Changing a nanobody against an Aspergillus N-acetyltransferase domain-containing protein

The target, an N-acetyltransferase domain-containing protein from Aspergillus: MGFEIKPAAPGDGAELADVFLESFSDEFNQKLWPRTPDVRSFWAEKFNASIEQRGATSFIVKIEALNSESQPVIAAFAKWKLYSGDARPEEQETKDMTAWPESCDADLCDRFFGRLEKERVNAMGNRPHYYLDMLGTRPEFNGRGLASKLLQWGLSRADEKKVMTFLVSTPQGKRLYERYGFETLAENEAVPGYSMASMVRPAPV

The starting nanobody, numbered sequentially along its chain: QVQLQESGGGLVQAGGSLRLSCAASGSGGIFNRMGWYRQAPGKQREFVAISLGGNILDAGSVKGRFTISRDNAKNTVYLQMNSLEPEDTAVYYCNVFENGKRYWGQGTQVTVSA

Folding the sequences together gives this model.
């Protein structure tokens, strides 16, 4: 039954979208990502594009397991990015975002992701760092250490390169990150009642 | 039982400088995690500059004008603030993390007049 970490494979995008939407299922995340076919398709396409276009600085890793019906599924995944400290990161991020799904509140989505990027740039500047973009576990696989394994996958790489790690935590994830040495830099409400924490983990000296 | 004492705040004209100090007592150890945060009226607290196990990180919002340093012999951390702007007006807090707990000082007011 070992939980092996593997790169996401071509075609995994739809299942990754399912894991993402199941993992982030609180009231705020359901408002941000309505549970509609167009939101699922949007995330499936974004994950597939990431898998096909990014290999040196963007990494999607997964853990597969058997579900309660004995079928193999993606149980958990993480999306990691490596910022190399290049003073010109806009070349990696210049492609305009596609329109948000029709069922989404586009203004809310723009403010949410705009804030995430501002917080990362404020904390890290041009410093090389790993960024944990997403960490999701299907609820039926909670409590088995899958999130910890996927987190450690990126943290071991940050340690090898002697760089810091940055993330913005949901309220539910904060305790996990604190156990792995992350320090809260700021807390900000994404919406009233939903506080998110910008966090950093030091590099080894 | 850690106690933190900030000092060095005050009123300064734009373009001026201040040096904040934070002396820690109630523990005999050197703190590996310490730093400066600030809170302006009506805003949430944000980090300014921190030292994490020898890693030094300063917020982009201070535009490289602030420098954190420490004197391990005195168990004291400093914040040198140069080229102060009215937007830097806030209560500045020192904190440390020790034995699973985070400790905050009472804060020192910095006011920058135009």
């Amino acid at each position: 039954m070992g939980f092996e970490i593997k790169p996401a494979a071509p075609g995994d995008g739809a299942e990754l979208a399912d894991v993402f939407l199941e993992s982030f299922s609180d009231e705020f995340n359901q408002k941000l990502w309505p549970r509609t076919p167009d939101v699922r398709s949007f995330w499936a396409e974004k994950f597939n594009a990431s898998i096909e276009q990014r290999g040196a600085t963007s990494f999607i890793v997964k853990i597969e397991a058997l579900n309660s019906e004995s079928q193999p599924v993606i149980a958990a995944f993480a999306k990691w990015k490596l910022y190399s400290g290049d003073a010109r990161p806009e070349e990696q991020e210049t492609k305009d975002m596609t329109a948000w799904p029709e069922s989404c509140d586009a203004d809310l989505c723009d403010r949410f992701f705009g804030r995430l990027e501002k917080e990362r740039v404020n904390a890290m500047g041009n410093r090389p760092h790993y960024y944990l973009d997403m960490l999701g576990t299907r609820p039926e696989f909670n409590g088995r250490g899958l999130a910890s394994k996927l987190l450690q996958w990126g943290l071991s790489r940050a340690d090898e390169k002697k760089v810091m790690t940055f993330l913005v935590s949901t309220p539910q994830g904060k305790r996990l990150y604190e156990r792995y040495g992350f320090e809260t830099l700021a807390e900000n409400e994404a919406v009233p009642g939903y506080s998110m924490a910008s966090m950093v983990r030091p590099a080894p000296v | 039982q850690v106690q933190l004492q900030e000092s060095g705040g005050g009123l300064v004209q734009a373009g001026g400088s201040l040096r904040l100090s934070c002396a820690a007592s109630g523990s005999g150890g050197i703190f590996n995690r310490m730093g400066w945060y600030r809170q302006a009226p009506g805003k949430q607290r944000e980090f300014v500059a921190i030292s994490l196990g020898g890693n030094i990180l300063d917020a982009g919002s201070v535009k490289g004008r602030f420098t954190i340093s420490r004197d391990n012999a005195k168990n004291t951390v400093y914040l040198q603030m140069n080229s102060l702007e009215p937007e830097d007006t806030a209560v500045y807090y020192c904190n440390v993390f020790e034995n699973g707990k985070r400790y905050w000082g009472q804060g020192t007011q910095v006011t920058v007049s135009a």

All structures and binding effects here come from computation, not from measurement.

Step 1. With Arg33Ser + Arg102Lys, the modelled interface improves. Both binder arginines, in CDR1 and CDR3, start out in salt bridges with Glu183 on a target strand. Ser33 hydrogen-bonds to that glutamate instead, giving up a bond to the target's Gly181 backbone. Lys102 keeps its salt bridge, packs against Glu183 and adds a hydrogen bond to the backbone of neighbouring Thr184. One positive partner may be enough here, and the design even absorbs the loss of a backbone bond between its Phe47 and the target's Leu185. This becomes the working design.

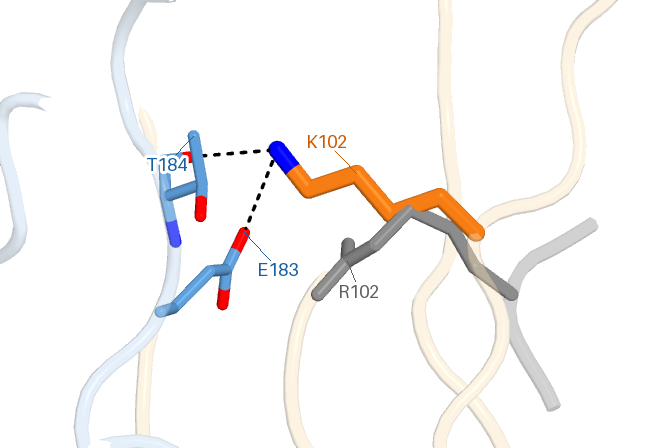
Arg102Lys beside Glu183 and Thr184, with the old side chain gray, the new one orange and target residues blue. The close-ups each come from a single predicted structure, whose polar contacts are dashed; the text follows the consensus of the predictions, so the two can differ.

Step 2. Gly54Tyr + Phe97Tyr reduces predicted binding. In CDR2, Tyr54 rests on the target's Val205, which glycine only grazed, and in CDR3, Tyr97 settles against Glu183. But the binder's framework Ser61 loses its backbone hydrogen bond to the target's Asn122. The added bulk may shift the binder slightly, and we keep neither change.

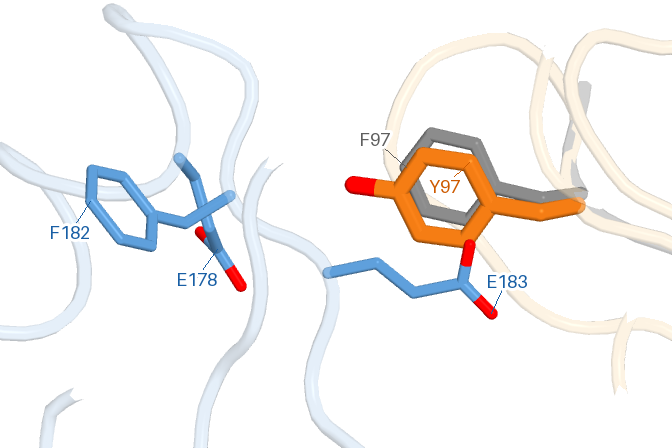
Phe97Tyr with the target's Glu178, Phe182 and Glu183.

Step 3. Ser33Ala + Leu57Glu is predicted to be very harmful. No reliable binding pose emerges, so we reason from the old contacts. Alanine lacks the hydroxyl that bonded to Glu183. The binder's Leu57, in CDR2, lay against the target's Arg127, Met164, Leu185 and Val200, a largely hydrophobic patch where burying a carboxylate would probably be costly. The working design stands.

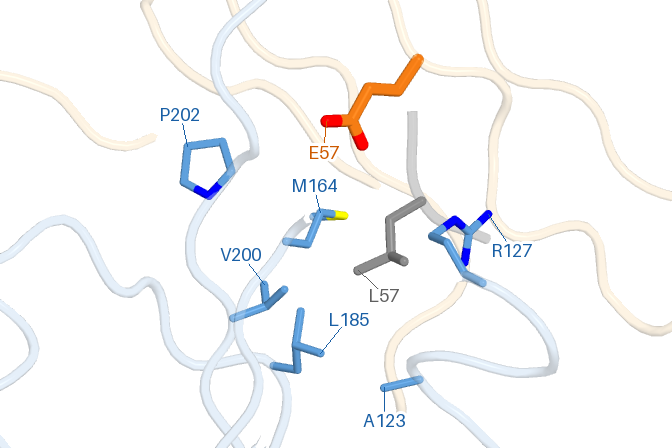
Leu57Glu, laid onto the earlier pose, among the target's Ala123, Arg127, Met164, Leu185, Val200 and Pro202.

Step 4. After Gly54Phe + Asp58Gly, predicted affinity is lower. Phe54 packs against Val205, while CDR2 position 58 only brushes the target's Asn122 and Ala123, before and after. Once again an aromatic ring at 54 coincides with Ser61 losing its hydrogen bond, though extra flexibility from Gly58 could also contribute. We set the pair aside.

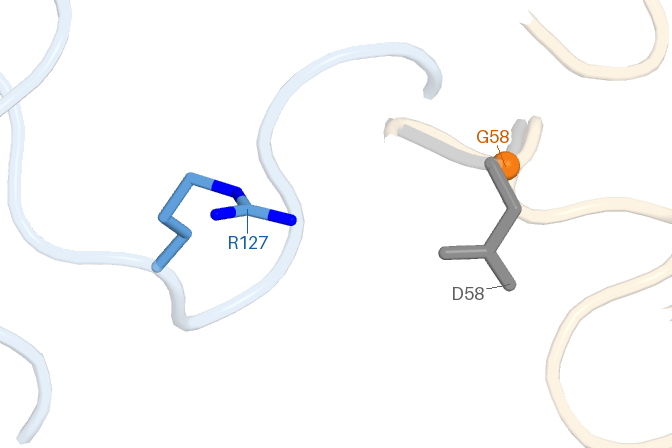
Asp58Gly near the target's Arg127.

Step 5. Gly53Lys + Ile56Leu, both in CDR2, is predicted to be helpful. Gly53 hardly reached the target, whereas Lys53 lies against its Pro202, presumably using the hydrocarbon stretch of the side chain. Position 56 goes from a glancing contact with the target's Arg127 to a backbone hydrogen bond, suggesting that the loop has resettled. The binder's Ile50 now packs on Leu185, while Phe47, Leu57 and Lys102 each give up some packing. Both changes enter the working design.

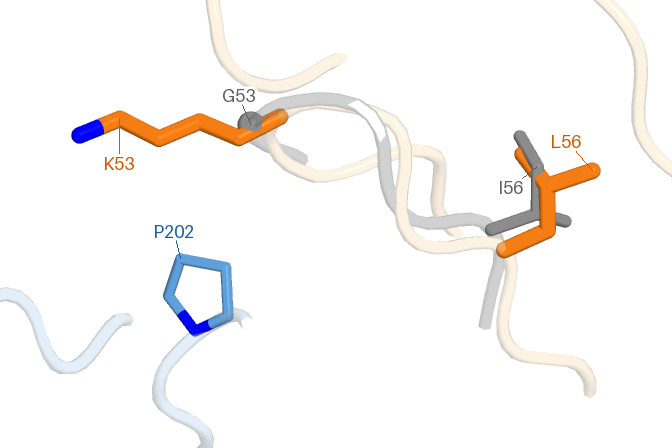
Gly53Lys and Ile56Leu with the target's Pro202.

Step 6. With Lys53Leu + Asp58Leu, the modelled interface deteriorates sharply. Leu53 still lies against Pro202, so the visible losses are elsewhere. In the working design Asp58 forms a salt bridge with Arg127, which leucine cannot make, and Ser61 again lets go of Asn122. A hydrophobic residue may be a poor fit at this polar edge, and neither leucine is kept.

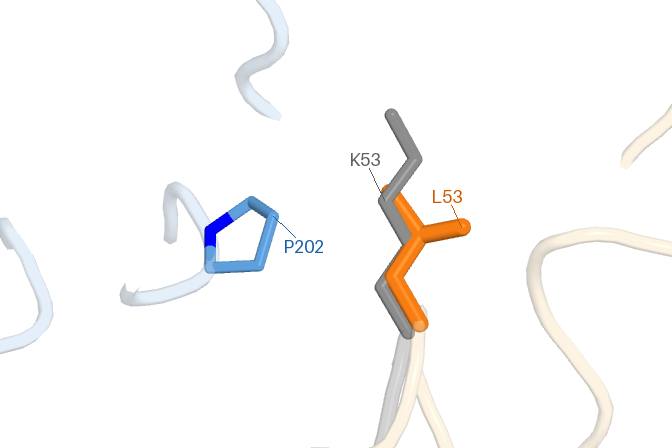
Lys53Leu beside the target's Pro202.

Step 7. Asn55His + Ala59Leu greatly reduces predicted binding, leaving no dependable pose. The binder's Asn55, in CDR2, had nestled against the target's Met164, Pro202 and Ala203, with a hydrogen bond to the Ala203 backbone. A rigid ring may not reproduce that geometry, or leucine may crowd Asn122, which Ala59 only skimmed. We stay with the working design.

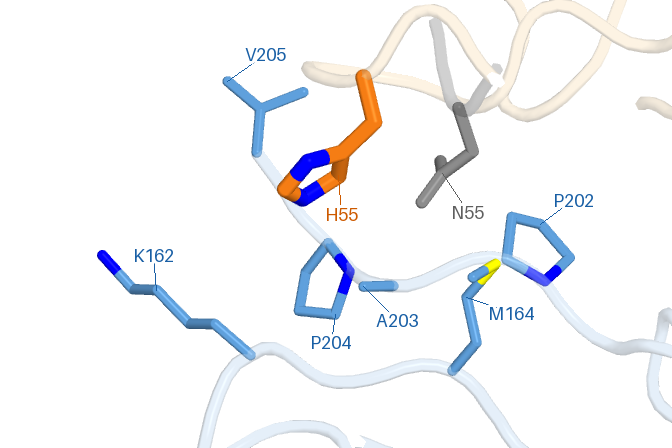
Asn55His among the target's Lys162, Met164, Pro202, Ala203, Pro204 and Val205.

Step 8. For Leu57Gly + Phe97Ile, predicted affinity is far lower, and the binder again finds no convincing placement. Glycine removes the whole side chain that covered Arg127, Met164 and Val200, and isoleucine replaces a ring that by now packs against Glu183. Suspicion falls on losing Leu57, as in step 3, though neither step isolates it. Both changes are dropped.

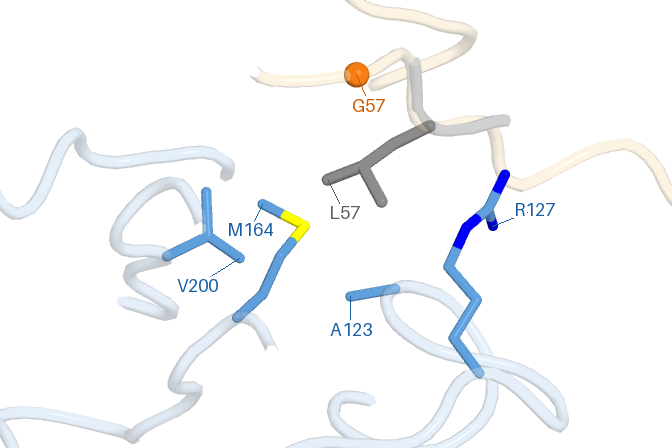
Leu57Gly, laid onto the earlier pose, with the target's Ala123, Arg127, Met164 and Val200.

Step 9. Leu52Ile + Asn55Gln leaves predicted binding essentially unchanged. Ile52, in CDR2, packs against Pro202 as leucine did. Gln55 retains all three of asparagine's neighbours and the hydrogen bond to Ala203, so the amide group seems to matter more than its exact reach. With nothing gained, the working design stays.

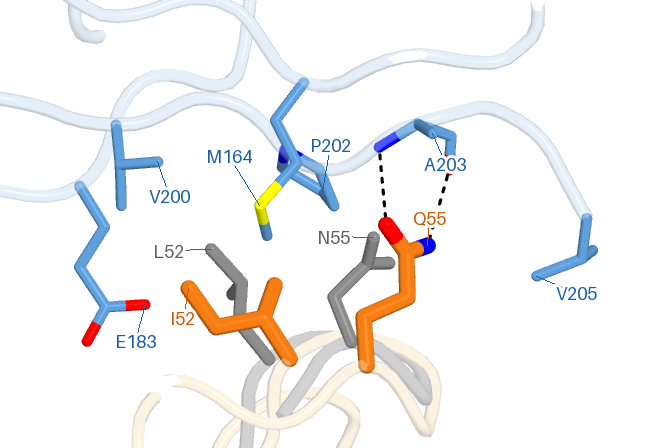
Asn55Gln and Leu52Ile with the target's Met164, Glu183, Val200, Pro202, Ala203 and Val205.

Step 10. Under Leu56Gly + Lys102Phe, the modelled interface deteriorates badly, and no pose can be trusted. Phenylalanine has neither the amino group that can bond to the Thr184 backbone nor a charge to complement Glu183. Glycine could still make position 56's backbone bond to Arg127, but may loosen the loop that presents it. We discard the pair.

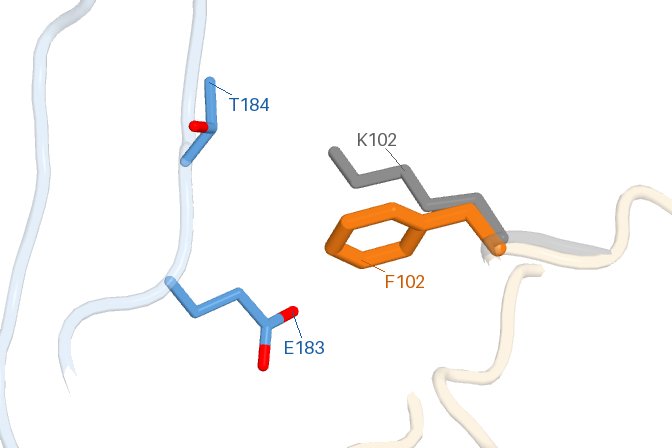
Lys102Phe, laid onto the earlier pose, beside the target's Glu183 and Thr184.

Step 11. Asp58Glu + Phe97Asn improves predicted binding. Asn97 stays packed against Glu183 and adds a hydrogen bond, plausibly a better match for a carboxylate than the tyrosine or isoleucine tried earlier. Glu58 loses the salt bridge to Arg127 and merely brushes Asn122. That bridge therefore looks dispensable, and its loss alone is unlikely to explain step 6. Both changes join the working design.

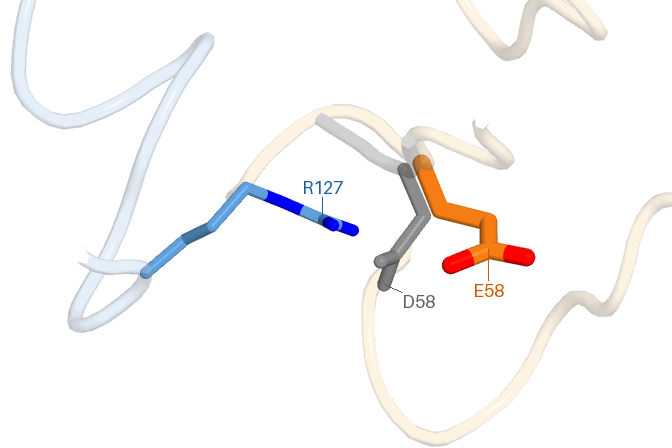
Asp58Glu near the target's Arg127.

Step 12. Ile50Thr + Asn55Arg is predicted to do serious harm, and yields no credible pose. In CDR2, threonine offers less hydrophobic surface to the target's Leu185 than Ile50 did. Arginine puts a long, charged side chain where a neutral amide fitted between Met164 and Ala203. Either could be responsible, and neither is carried forward.

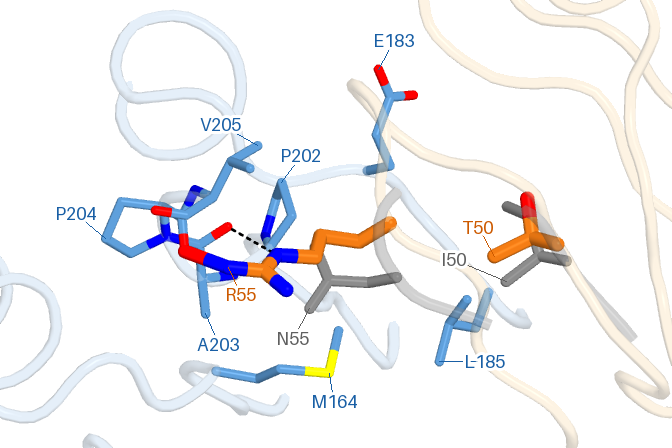
Asn55Arg and Ile50Thr with the target's Met164, Glu183, Leu185, Pro202, Ala203, Pro204 and Val205.

Step 13. Ser33Asp + Leu57Val lowers predicted affinity steeply. Asp33 sets a negative charge close to Glu183, turning a hydrogen bond into likely repulsion. The shorter Val57 reaches only Met164, losing Arg127 and Val200. The binder's Leu52 picks up Val200, apparently without making up the difference, and we keep the working design.

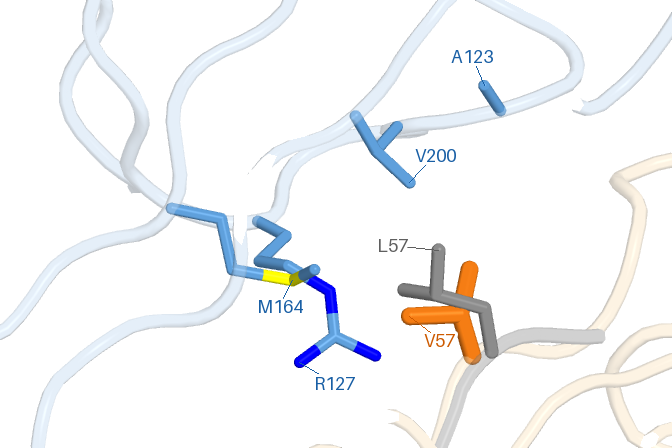
Leu57Val with the target's Ala123, Arg127, Met164 and Val200.

Step 14. Gly29Ser + Leu52Ile is predicted to be harmless, but no real help. Position 29, in CDR1, has no lasting contact with the target as either residue. Ile52 packs against Glu183 and Pro202 just as leucine does, echoing the tolerance seen in step 9. We adopt neither.

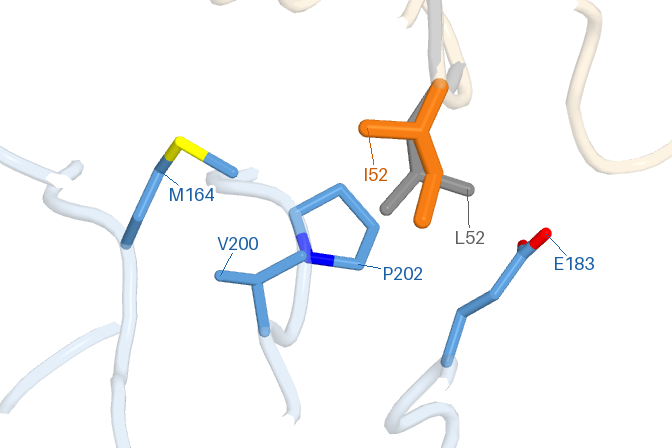
Leu52Ile with the target's Met164, Glu183, Val200 and Pro202.

Step 15. With Asn55Val + Lys102Tyr, predicted binding is much reduced. Val55 holds on to Met164 alone, losing Pro202, Ala203 and the hydrogen bond. Tyr102 still bonds to the Thr184 backbone but cannot form lysine's salt bridge with Glu183. Each change removes a polar anchor, which probably explains the drop, and the pair is rejected.

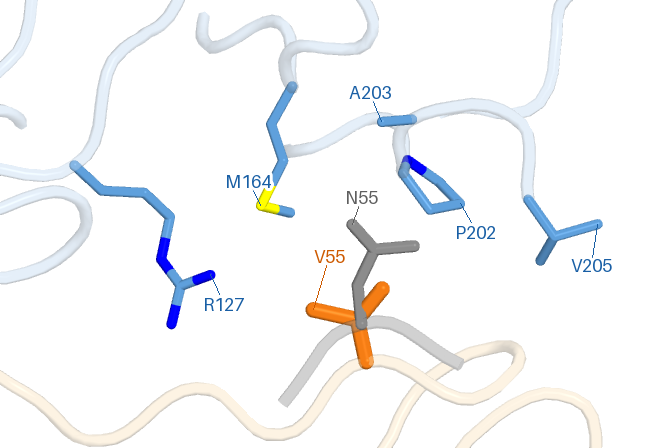
Asn55Val with the target's Arg127, Met164, Pro202, Ala203 and Val205.

The best design is therefore the one from step 11, carrying Arg33Ser + Gly53Lys + Ile56Leu + Asp58Glu + Phe97Asn + Arg102Lys. Its predicted binding is far better than at the start, and its interface is modelled with confidence.

Its sequence: QVQLQESGGGLVQAGGSLRLSCAASGSGGIFNSMGWYRQAPGKQREFVAISLKGNLLEAGSVKGRFTISRDNAKNTVYLQMNSLEPEDTAVYYCNVNENGKKYWGQGTQVTVSA

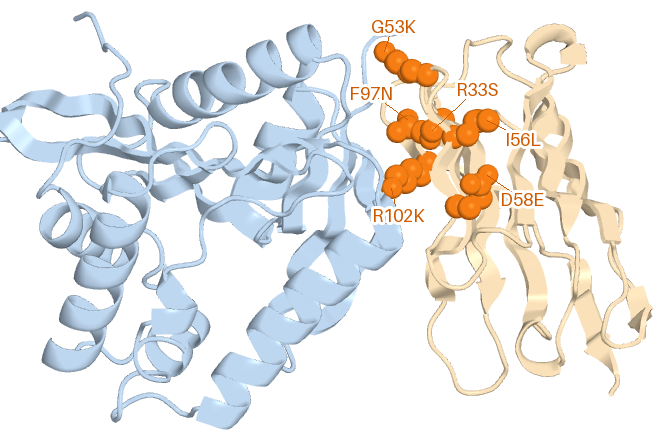
The final complex, target pale blue and binder pale orange, with side chains that differ from the start as orange spheres.

So what does this target want? Because changes came in pairs, individual preferences remain inferences. Around the target's Glu183 and Thr184, the predictions favor small hydrogen-bonding side chains at binder positions 33 and 97, together with lysine at 102. Over Met164 and Val200 they favor a full-length leucine at 57, with Tyr37, Phe47 and Ile50 covering the target's Leu185. Beside Pro202 and Ala203 they favor leucine or isoleucine at 52, lysine at 53 and an amide at 55. Backbone hydrogen bonds complete the site, from binder Leu56 to Arg127 and from Gly60 and Ser61 to Asn122.

The predictions argue against an acid at 33, aromatic rings at 54 or 102, a shorter or charged residue at 57, and losing the amide at 55. Position 58 fares best when acidic, even without a salt bridge. Extra packing alone is a poor guide, since every variant that lost Ser61's bond to Asn122 has lower predicted affinity, whatever contacts it gained.